A nanobody against a TfoX-like protein from Solirubrobacter

An acid-rich protein surface is a difficult thing to grip. Its carboxylates are well served by water, and a partner that covers them must offer hydrogen bonds or opposite charges in return, while also fitting whatever nonpolar surface lies between them. The site considered here, on a TfoX-like protein from Solirubrobacter, poses this problem to a nanobody. All effects described are predictions from computed structures, and none rests on a binding measurement.

The target sequence, possibly a single domain of the protein, is: MAYDERVAERVRELIAVRPDVVEKRMFGGLGWMLRGNMAVGAMSTGGLLVRVEPEEVEALIREPHVGTFGREGSKPMKGFVVVEPDGLSEAEFADWVDRGCDRALSLPAK

The starting nanobody is: QVQLVESGGGLVQVGGSLRLSCVVSGSIFSTRSVGWYRQAPGKRREMVADISRRGLAFYAGSVKGRFTISRDNAKKTSYLQMNNVKPEDTGVYYCRLMNRDGYWGQGTQVTVSS

Structure prediction before any mutation:
Amino acid sequence: MAYDERVAERVRELIAVRPDVVEKRMFGGLGWMLRGNMAVGAMSTGGLLVRVEPEEVEALIREPHVGTFGREGSKPMKGFVVVEPDGLSEAEFADWVDRGCDRALSLPAK
Amino acid sequence: QVQLVESGGGLVQVGGSLRLSCVVSGSIFSTRSVGWYRQAPGKRREMVADISRRGLAFYAGSVKGRFTISRDNAKKTSYLQMNNVKPEDTGVYYCRLMNRDGYWGQGTQVTVSS
Repeated sequence: MAYDERVAERVRELIAVRPDVVEKRMFGGLGWMLRGNMAVGAMSTGGLLVRVEPEEVEALIREPHVGTFGREGSKPMKGFVVVEPDGLSEAEFADWVDRGCDRALSLPAK
Repeated sequence: QVQLVESGGGLVQVGGSLRLSCVVSGSIFSTRSVGWYRQAPGKRREMVADISRRGLAFYAGSVKGRFTISRDNAKKTSYLQMNNVKPEDTGVYYCRLMNRDGYWGQGTQVTVSS
């Protein structure tokens, strides 16, 4: 599959209250855009892609189930982490989605 | 240093109510989801409810409709309102700050008598 449908449905349920969200099919997954900036994504690998402050990545990847984002063999992309949904409570998942949305909204519109 | 202190446990009759509190020492409270867990003797600790930073609550099937989780970020406190309690609700109740190496409270005992 081009993205994990179960992760995508969980995101849709949480993000439905936001009127300006654009869902966009992307290479390797499905993204949710706010004002032209990606907030979160459902990856084909089953991970949740989350936009974060670039400076937060080092601290966040020390948490369980959080890793870097990027192509194998390349430098990890700044400003994103991948969160494995297995082992997250529903409230934890909701908070990760909120974090990505808050970060995207803090950026200039595109 | 973060400390969590649960209170409000005790003896309650079947069908009765209790309100548990979890007071957290630190501003980190408002940055984290909160979970309530319980553990009966000889059993694994299980989550009964959790609540997001913004107050979105989730419940285990065994307590849905009977328990209500809430939070007050100004008081750095989470509450678990337990209504219509059953014997299987007996156990030690713990609160936890989520999304890191867990910060746990000491627990508060709830005993449901018939």

Residues are numbered sequentially along each chain, without an antibody numbering scheme. On the target, loop residue S89 leads into a helical stretch bearing E90, A91, E92, A94, D95, D98 and D102, with L14, R18, E63 and P64 also in the area. The nanobody approaches mainly through CDR2, assisted by CDR1, CDR3 and framework residue M47. Each trial mutates the current lead, initially the starting design, and is compared with it.

The first trial changes three CDR2 residues: D to E at position 50, R to H at 53 and F to L at 58. On the target, D50 hydrogen-bonds to S89 and the backbone of A91, R53 forms salt bridges with D95 and D102, and F58 lies against E90, A91 and A94. The modelled interaction gets much weaker, and the nanobody has no reliable placement. Hydrogen-bond geometry, charge and aromatic surface all change together, so no single cause can be assigned.

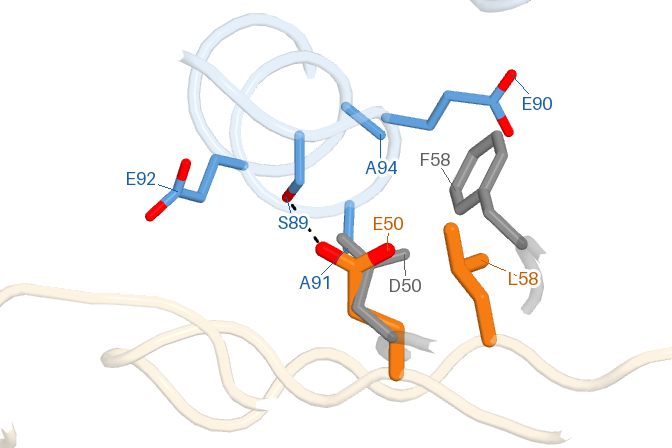
D to E at 50 and F to L at 58 beside target S89 to E92 and A94, with old side chains gray, new ones orange and target residues blue. The close-ups each come from a single predicted structure, whose polar contacts are dashed; a bond that most other predictions lack is treated as absent in the text.

Next comes L to R at position 56, where the CDR2 leucine only grazes target L14 and A94. The modelled interaction gets stronger, and this variant becomes the current lead. R56 rests against target L14 and binder S52 gains contact with target A91, although binder R53 loses its salt bridge to D102. Arginine probably helps by reaching farther with its aliphatic stem while bringing positive charge to an acidic surface.

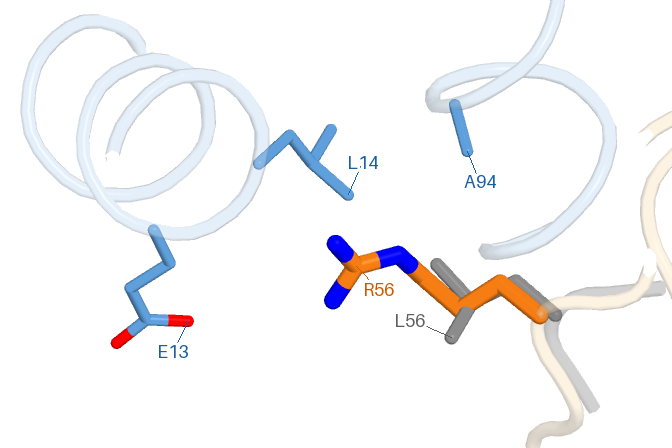
L to R at 56, with target E13, L14 and A94.

The third trial makes D to Y at position 50, replacing the aspartate that hydrogen-bonds to target S89 and A91. The result is a far weaker modelled interaction, with no dependable binding geometry. A compact carboxylate suits the donors near the start of a helix, and a phenol ring probably cannot reproduce that fit.

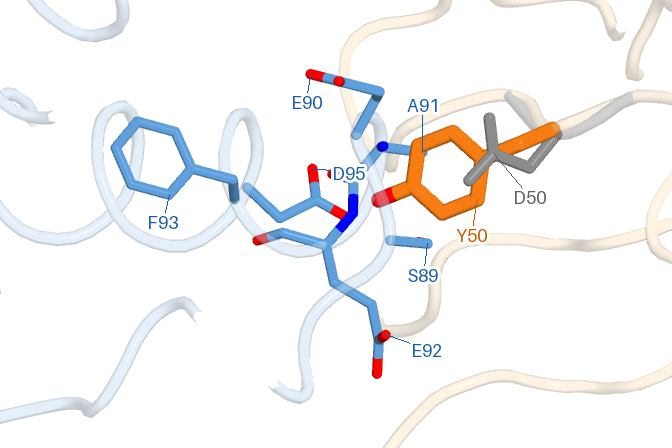
D to Y at 50, overlaid on the earlier pose, with target S89 to F93 and D95.

In CDR2, S to R at position 52 alters a small residue that sits against target A91. The modelled interaction weakens sharply, and no convincing pose emerges. However welcome a positive charge may be on this target generally, there is probably too little room here for arginine.

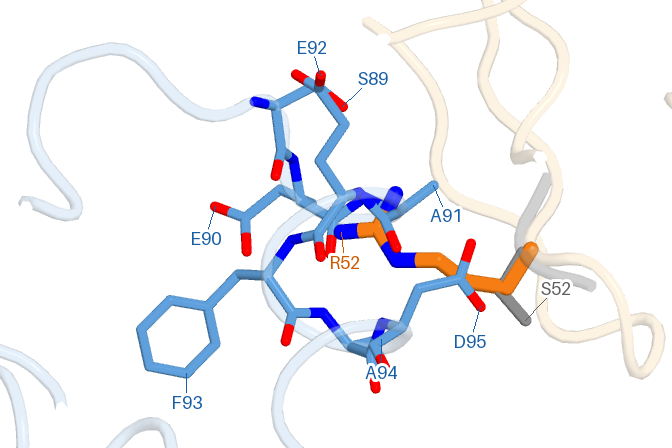
S to R at 52, overlaid on the earlier pose, with target S89 to D95.

S to G at position 52 removes the same side chain from beside target A91. The modelled interaction gets weaker. Glycine only brushes A91 and D95, binder R54 loses a salt bridge to target D98, and binder R53 comes near the like charge of target R99. A new hydrogen bond from binder R100 to the backbone of target R62 does not compensate. Serine seems to fill a small space and may also steady the loop.

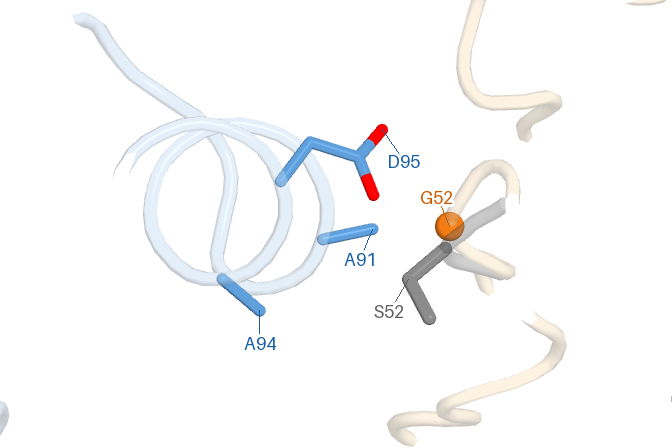
S to G at 52, with target A91, A94 and D95.

The sixth trial is R to Y at position 54. This CDR2 arginine forms salt bridges with target D98 and D102, though it also lies near the positive R18. With tyrosine the modelled interaction is much weaker and the placement uncertain. The pairing with the aspartates is probably worth more than any relief from repulsion by R18.

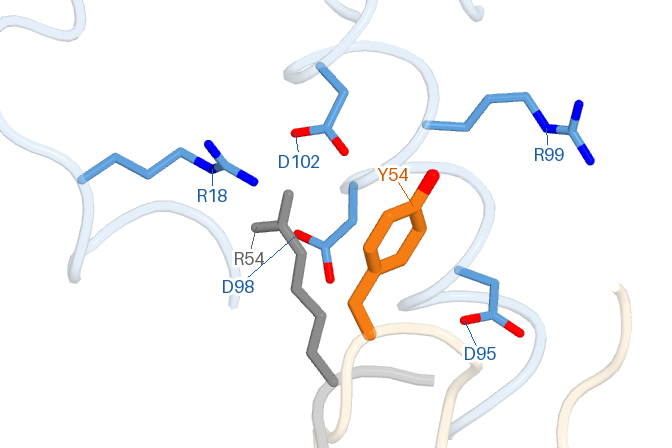
R to Y at 54, with target R18, D95, D98, R99 and D102.

The next trial combines R to Y at position 53, F to R at 58 and R to W at 100. R53 pairs with target D95, F58 covers E90, A91 and A94, and R100 in CDR3 leans on E63 and P64. A large weakening of the modelled interaction follows, leaving no trustworthy pose. Putting a charge against the two alanines may be costly, but the three effects cannot be separated.

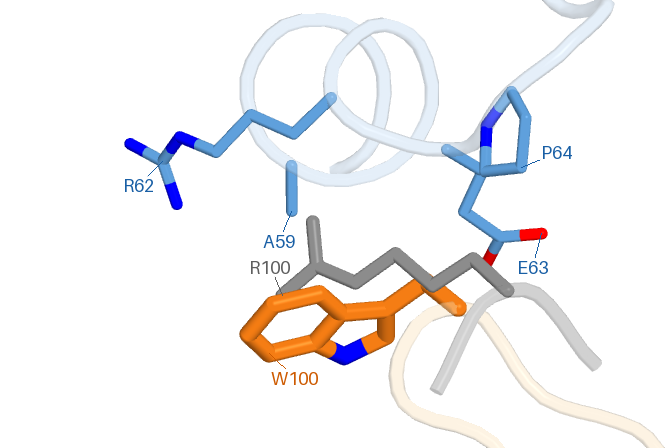
R to W at 100, overlaid on the earlier pose, with target A59, R62, E63 and P64.

Another combination is I to D at position 51, S to N at 52 and R to H at 100. I51 scarcely reaches target A91, S52 sits against it, and R100 meets E63 and P64. The modelled interaction gets far weaker, without a settled orientation. Asparagine may crowd A91, and aspartate may disturb a position that usually supports the nanobody fold.

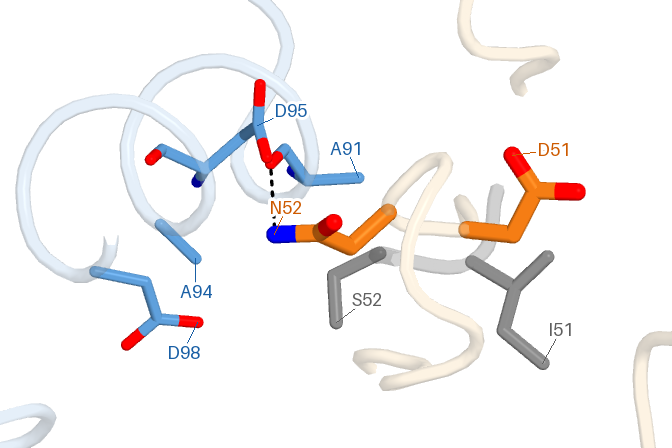
S to N at 52 and I to D at 51, with target A91, A94, D95 and D98.

The ninth trial pairs S to L at position 52 with F to L at 58, both residues that contact target A91. Here the modelled interaction is greatly weakened, and the complex has no well-defined arrangement. One leucine adds bulk in an apparently narrow space and the other gives up a broad ring, so either could be responsible.

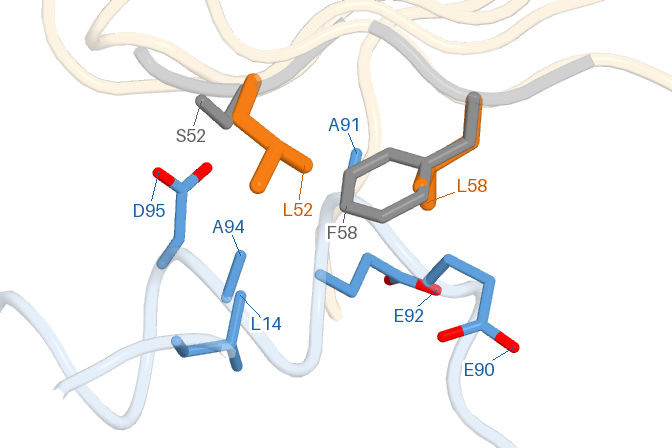
F to L at 58 and S to L at 52, overlaid on the earlier pose, with target L14, E90 to E92, A94 and D95.

R to V at position 56 replaces the arginine resting on target L14. The modelled interaction becomes weaker, and valine keeps no lasting contact with the target. Since the original leucine also makes only a glancing contact, the position appears to need length, and perhaps charge, more than hydrophobicity.

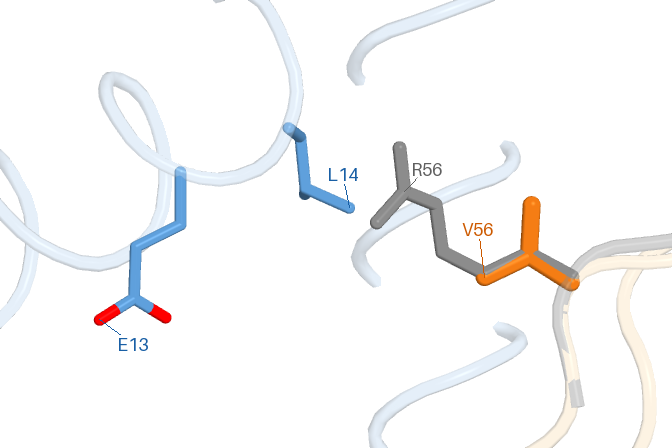
R to V at 56, with target E13 and L14.

The eleventh trial makes D to W at position 50, R to S at 54 and N to D at 99. D50 bonds to target S89 and A91, R54 pairs with D98 and D102, and N99 in CDR3 skims E92. The modelled interaction gets much weaker, with no credible placement. Two sets of polar contacts are given up and an acid is added near a target glutamate, any of which could contribute.

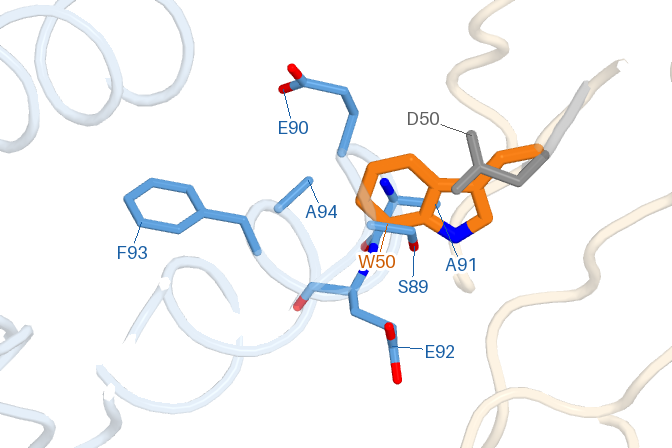
D to W at 50, overlaid on the earlier pose, with target S89 to A94.

S to A at position 33 in CDR1 then accompanies M to P at 98 and N to R at 99 in CDR3. S33 lies against target A91, M98 against E92, and N99 just reaches E92. Together they make the modelled interaction stronger, and all three enter the current lead. A33 and P98 preserve their predecessors' contacts, binder R99 lightly touches target E63 and E92, and binder M47 loses contact with S89. These contacts do little to explain the gain, though a stiffer CDR3 or added positive charge might.

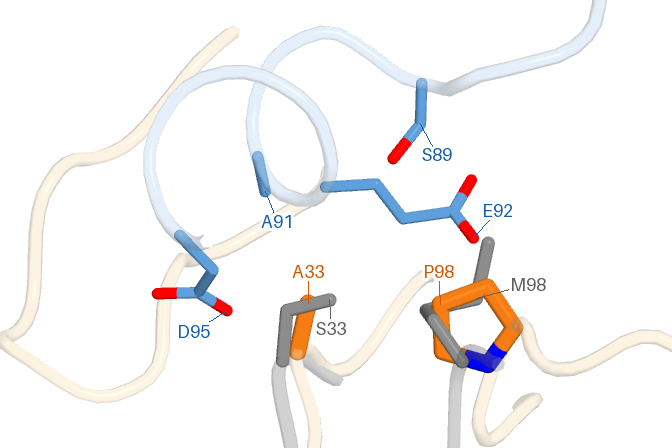
S to A at 33 and M to P at 98, with target S89, A91, E92 and D95.

The following trial makes R to S at position 32 and R to I at 53. R32 in CDR1 grazes target D95, while R53 lies against D95 and hydrogen-bonds to it through backbone, by now without a salt bridge. The modelled interaction strengthens, and both mutations are carried into the current lead. S32 and I53 keep those same contacts, and binder M47 returns to target S89. The arginines may have offered little for their flexibility and charge, but neither mutation can be credited alone.

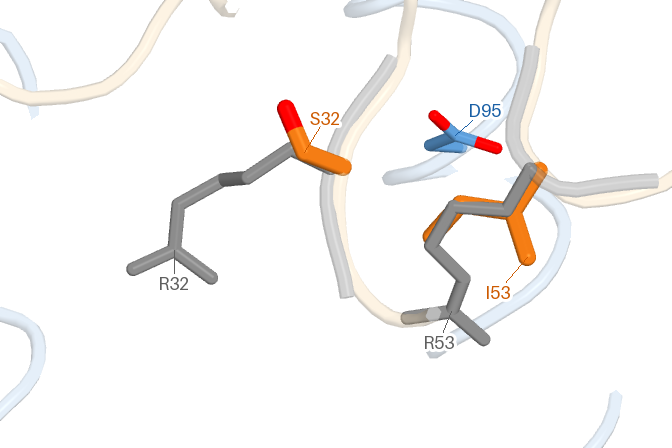
R to I at 53 and R to S at 32, with target D95.

S to R at position 32 is next combined with P to K at 98. The serine lightly touches target D95, and the proline rests on E92. The outcome is a weaker modelled interaction. R32 finds no steady partner, whereas K98 keeps the E92 contact and adds a hydrogen bond to target S89. An extra bond evidently need not bring a net gain, and lost proline rigidity or the unpaired arginine may outweigh it.

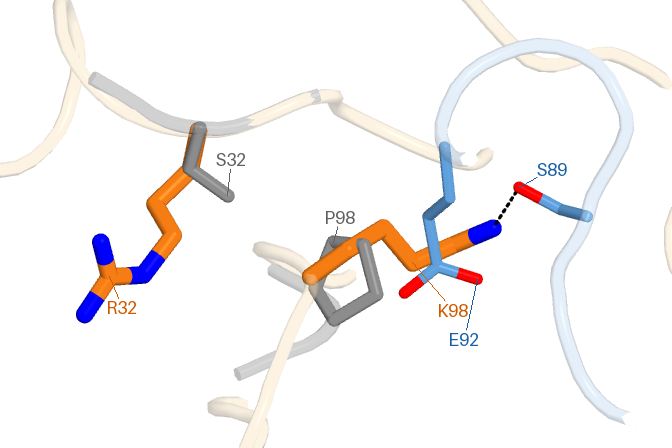
P to K at 98 and S to R at 32, with target S89 and E92.

The fifteenth trial brings I to Y at position 51, I to F at 53 and P to T at 98, residues that respectively skim target A91, bond to D95 and rest on E92. The modelled interaction gets far weaker, although all three replacements retain those contacts. Binder R54 shifts away from target R18 to touch R99 and form a backbone hydrogen bond with D95, and binder M47 leaves S89. Strain within the loops is possible, but the contacts do not account for so large a loss.

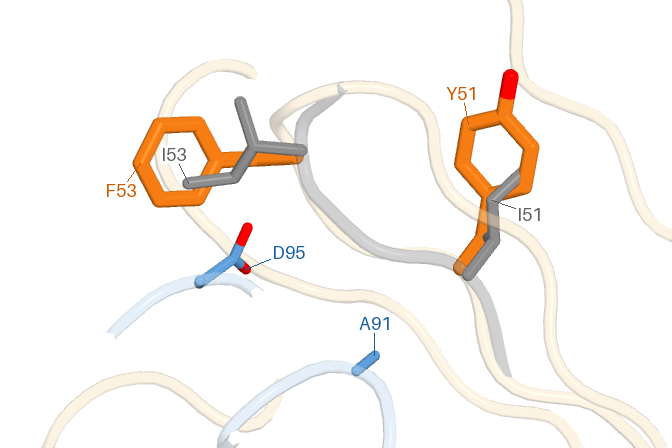
I to F at 53 and I to Y at 51, with target A91 and D95.

D to H at position 50, S to W at 52 and R to K at 54 come next. D50 bonds to target S89 and A91, S52 abuts A91, and R54 lies on D98 and pairs with D102. The modelled interaction is much weakened, and the pose becomes unreliable. Lysine preserves the charge, but the lost carboxylate or the bulky indole could each suffice, so lysine itself cannot be judged.

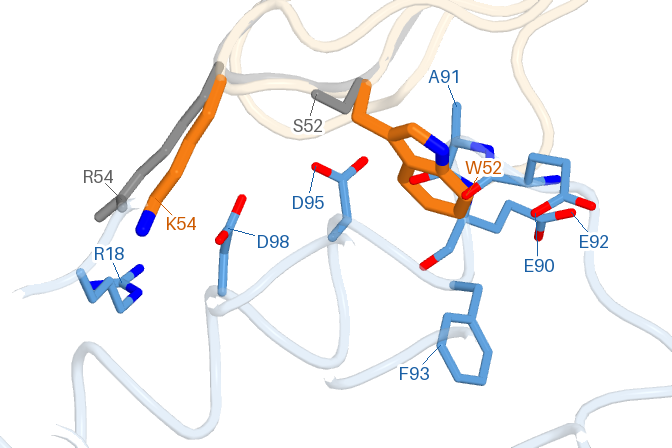
S to W at 52 and R to K at 54, overlaid on the earlier pose, with target R18, E90 to F93, D95 and D98.

D to F at position 50 changes only the hydrogen-bonding partner of target S89 and A91. A much weaker modelled interaction results, with no secure placement. Phenylalanine cannot make those bonds and, like tyrosine, is probably too large for the space.

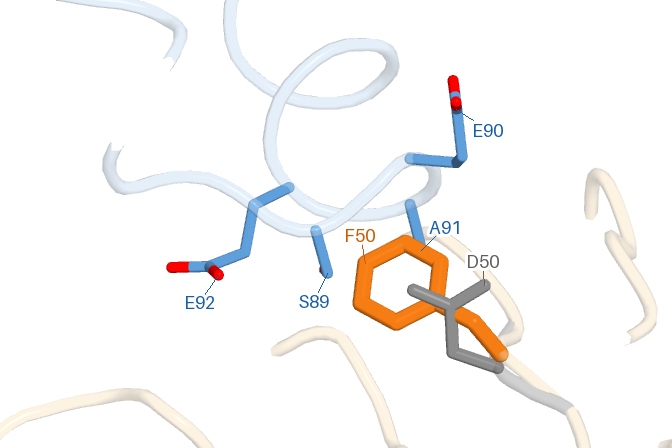
D to F at 50, overlaid on the earlier pose, with target S89 to E92.

The eighteenth trial joins A to R at position 33 with R to K at 100. A33 sits against target A91, while R100 now only brushes E63 and P64. The modelled interaction weakens greatly, and no clear pose remains. Crowding at A91 seems likelier than harm from the conservative peripheral change, though neither is tested alone.

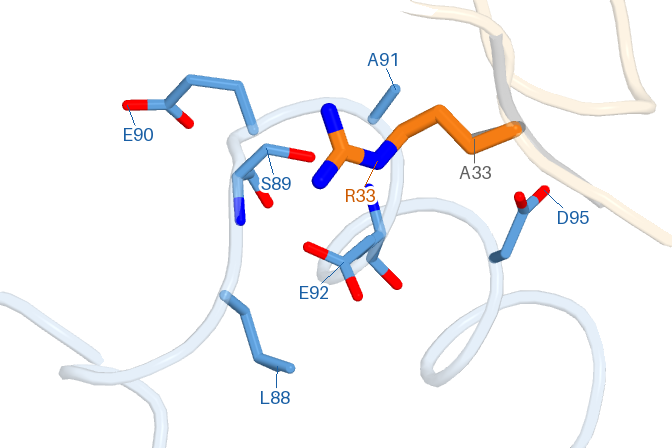
A to R at 33, overlaid on the earlier pose, with target L88 to E92 and D95.

I to W at position 51, S to N at 52 and R to Q at 54 form the next combination. I51 grazes target A91, S52 contacts it, and R54 meets D98 and D102. The modelled interaction gets far weaker, with the orientation unresolved. Added bulk and the loss of a charge partner for D102 are both plausible causes.

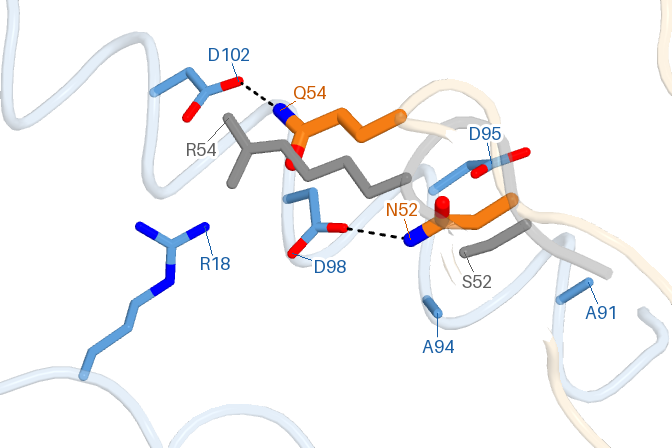
R to Q at 54 and S to N at 52, with target R18, A91, A94, D95, D98 and D102.

The best design is the lead from the thirteenth trial, which differs from the start in carrying S32, A33, I53, R56, P98 and R99. Its modelled interaction is far stronger than the starting one, though the predicted interface is only moderately certain.

Its sequence is: QVQLVESGGGLVQVGGSLRLSCVVSGSIFSTSAVGWYRQAPGKRREMVADISIRGRAFYAGSVKGRFTISRDNAKKTSYLQMNNVKPEDTGVYYCRLPRRDGYWGQGTQVTVSS

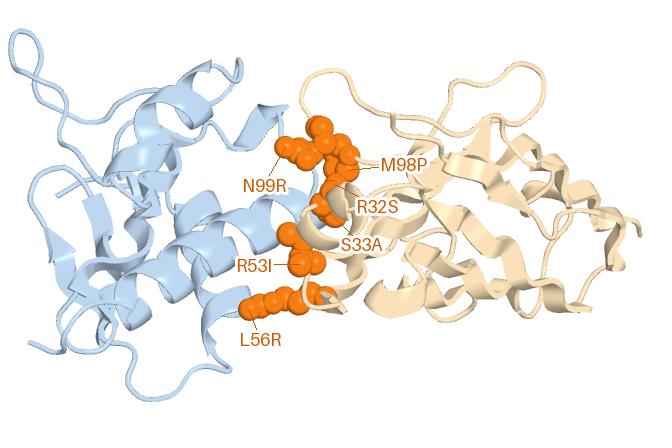
The final complex, with the target pale blue, the nanobody pale orange and side chains that differ from the start as orange spheres.

The predictions favor a binder that fits closely around target A91. That means aspartate at 50, hydrogen-bonding to S89 and the A91 backbone, and small side chains at 33 and 52, with serine preferred to glycine at 52. Phenylalanine at 58 covers target L14, E90, A91 and A94, although its contribution is never isolated. Isoleucine at 53 and proline at 98, each adopted alongside other mutations, suit the contacts with target D95 and E92.

Positive charge is favored where it can reach a partner. In the final model, binder R54 pairs with target D102, while binder R56 pairs with D98, lies against L14 and hydrogen-bonds to its backbone, both despite the nearby target R18. The predictions argue against aromatic rings at 50, bulk at 52 and probably 33, loss of the charge at 54, a short side chain at 56, and arginine added merely because the target is acidic.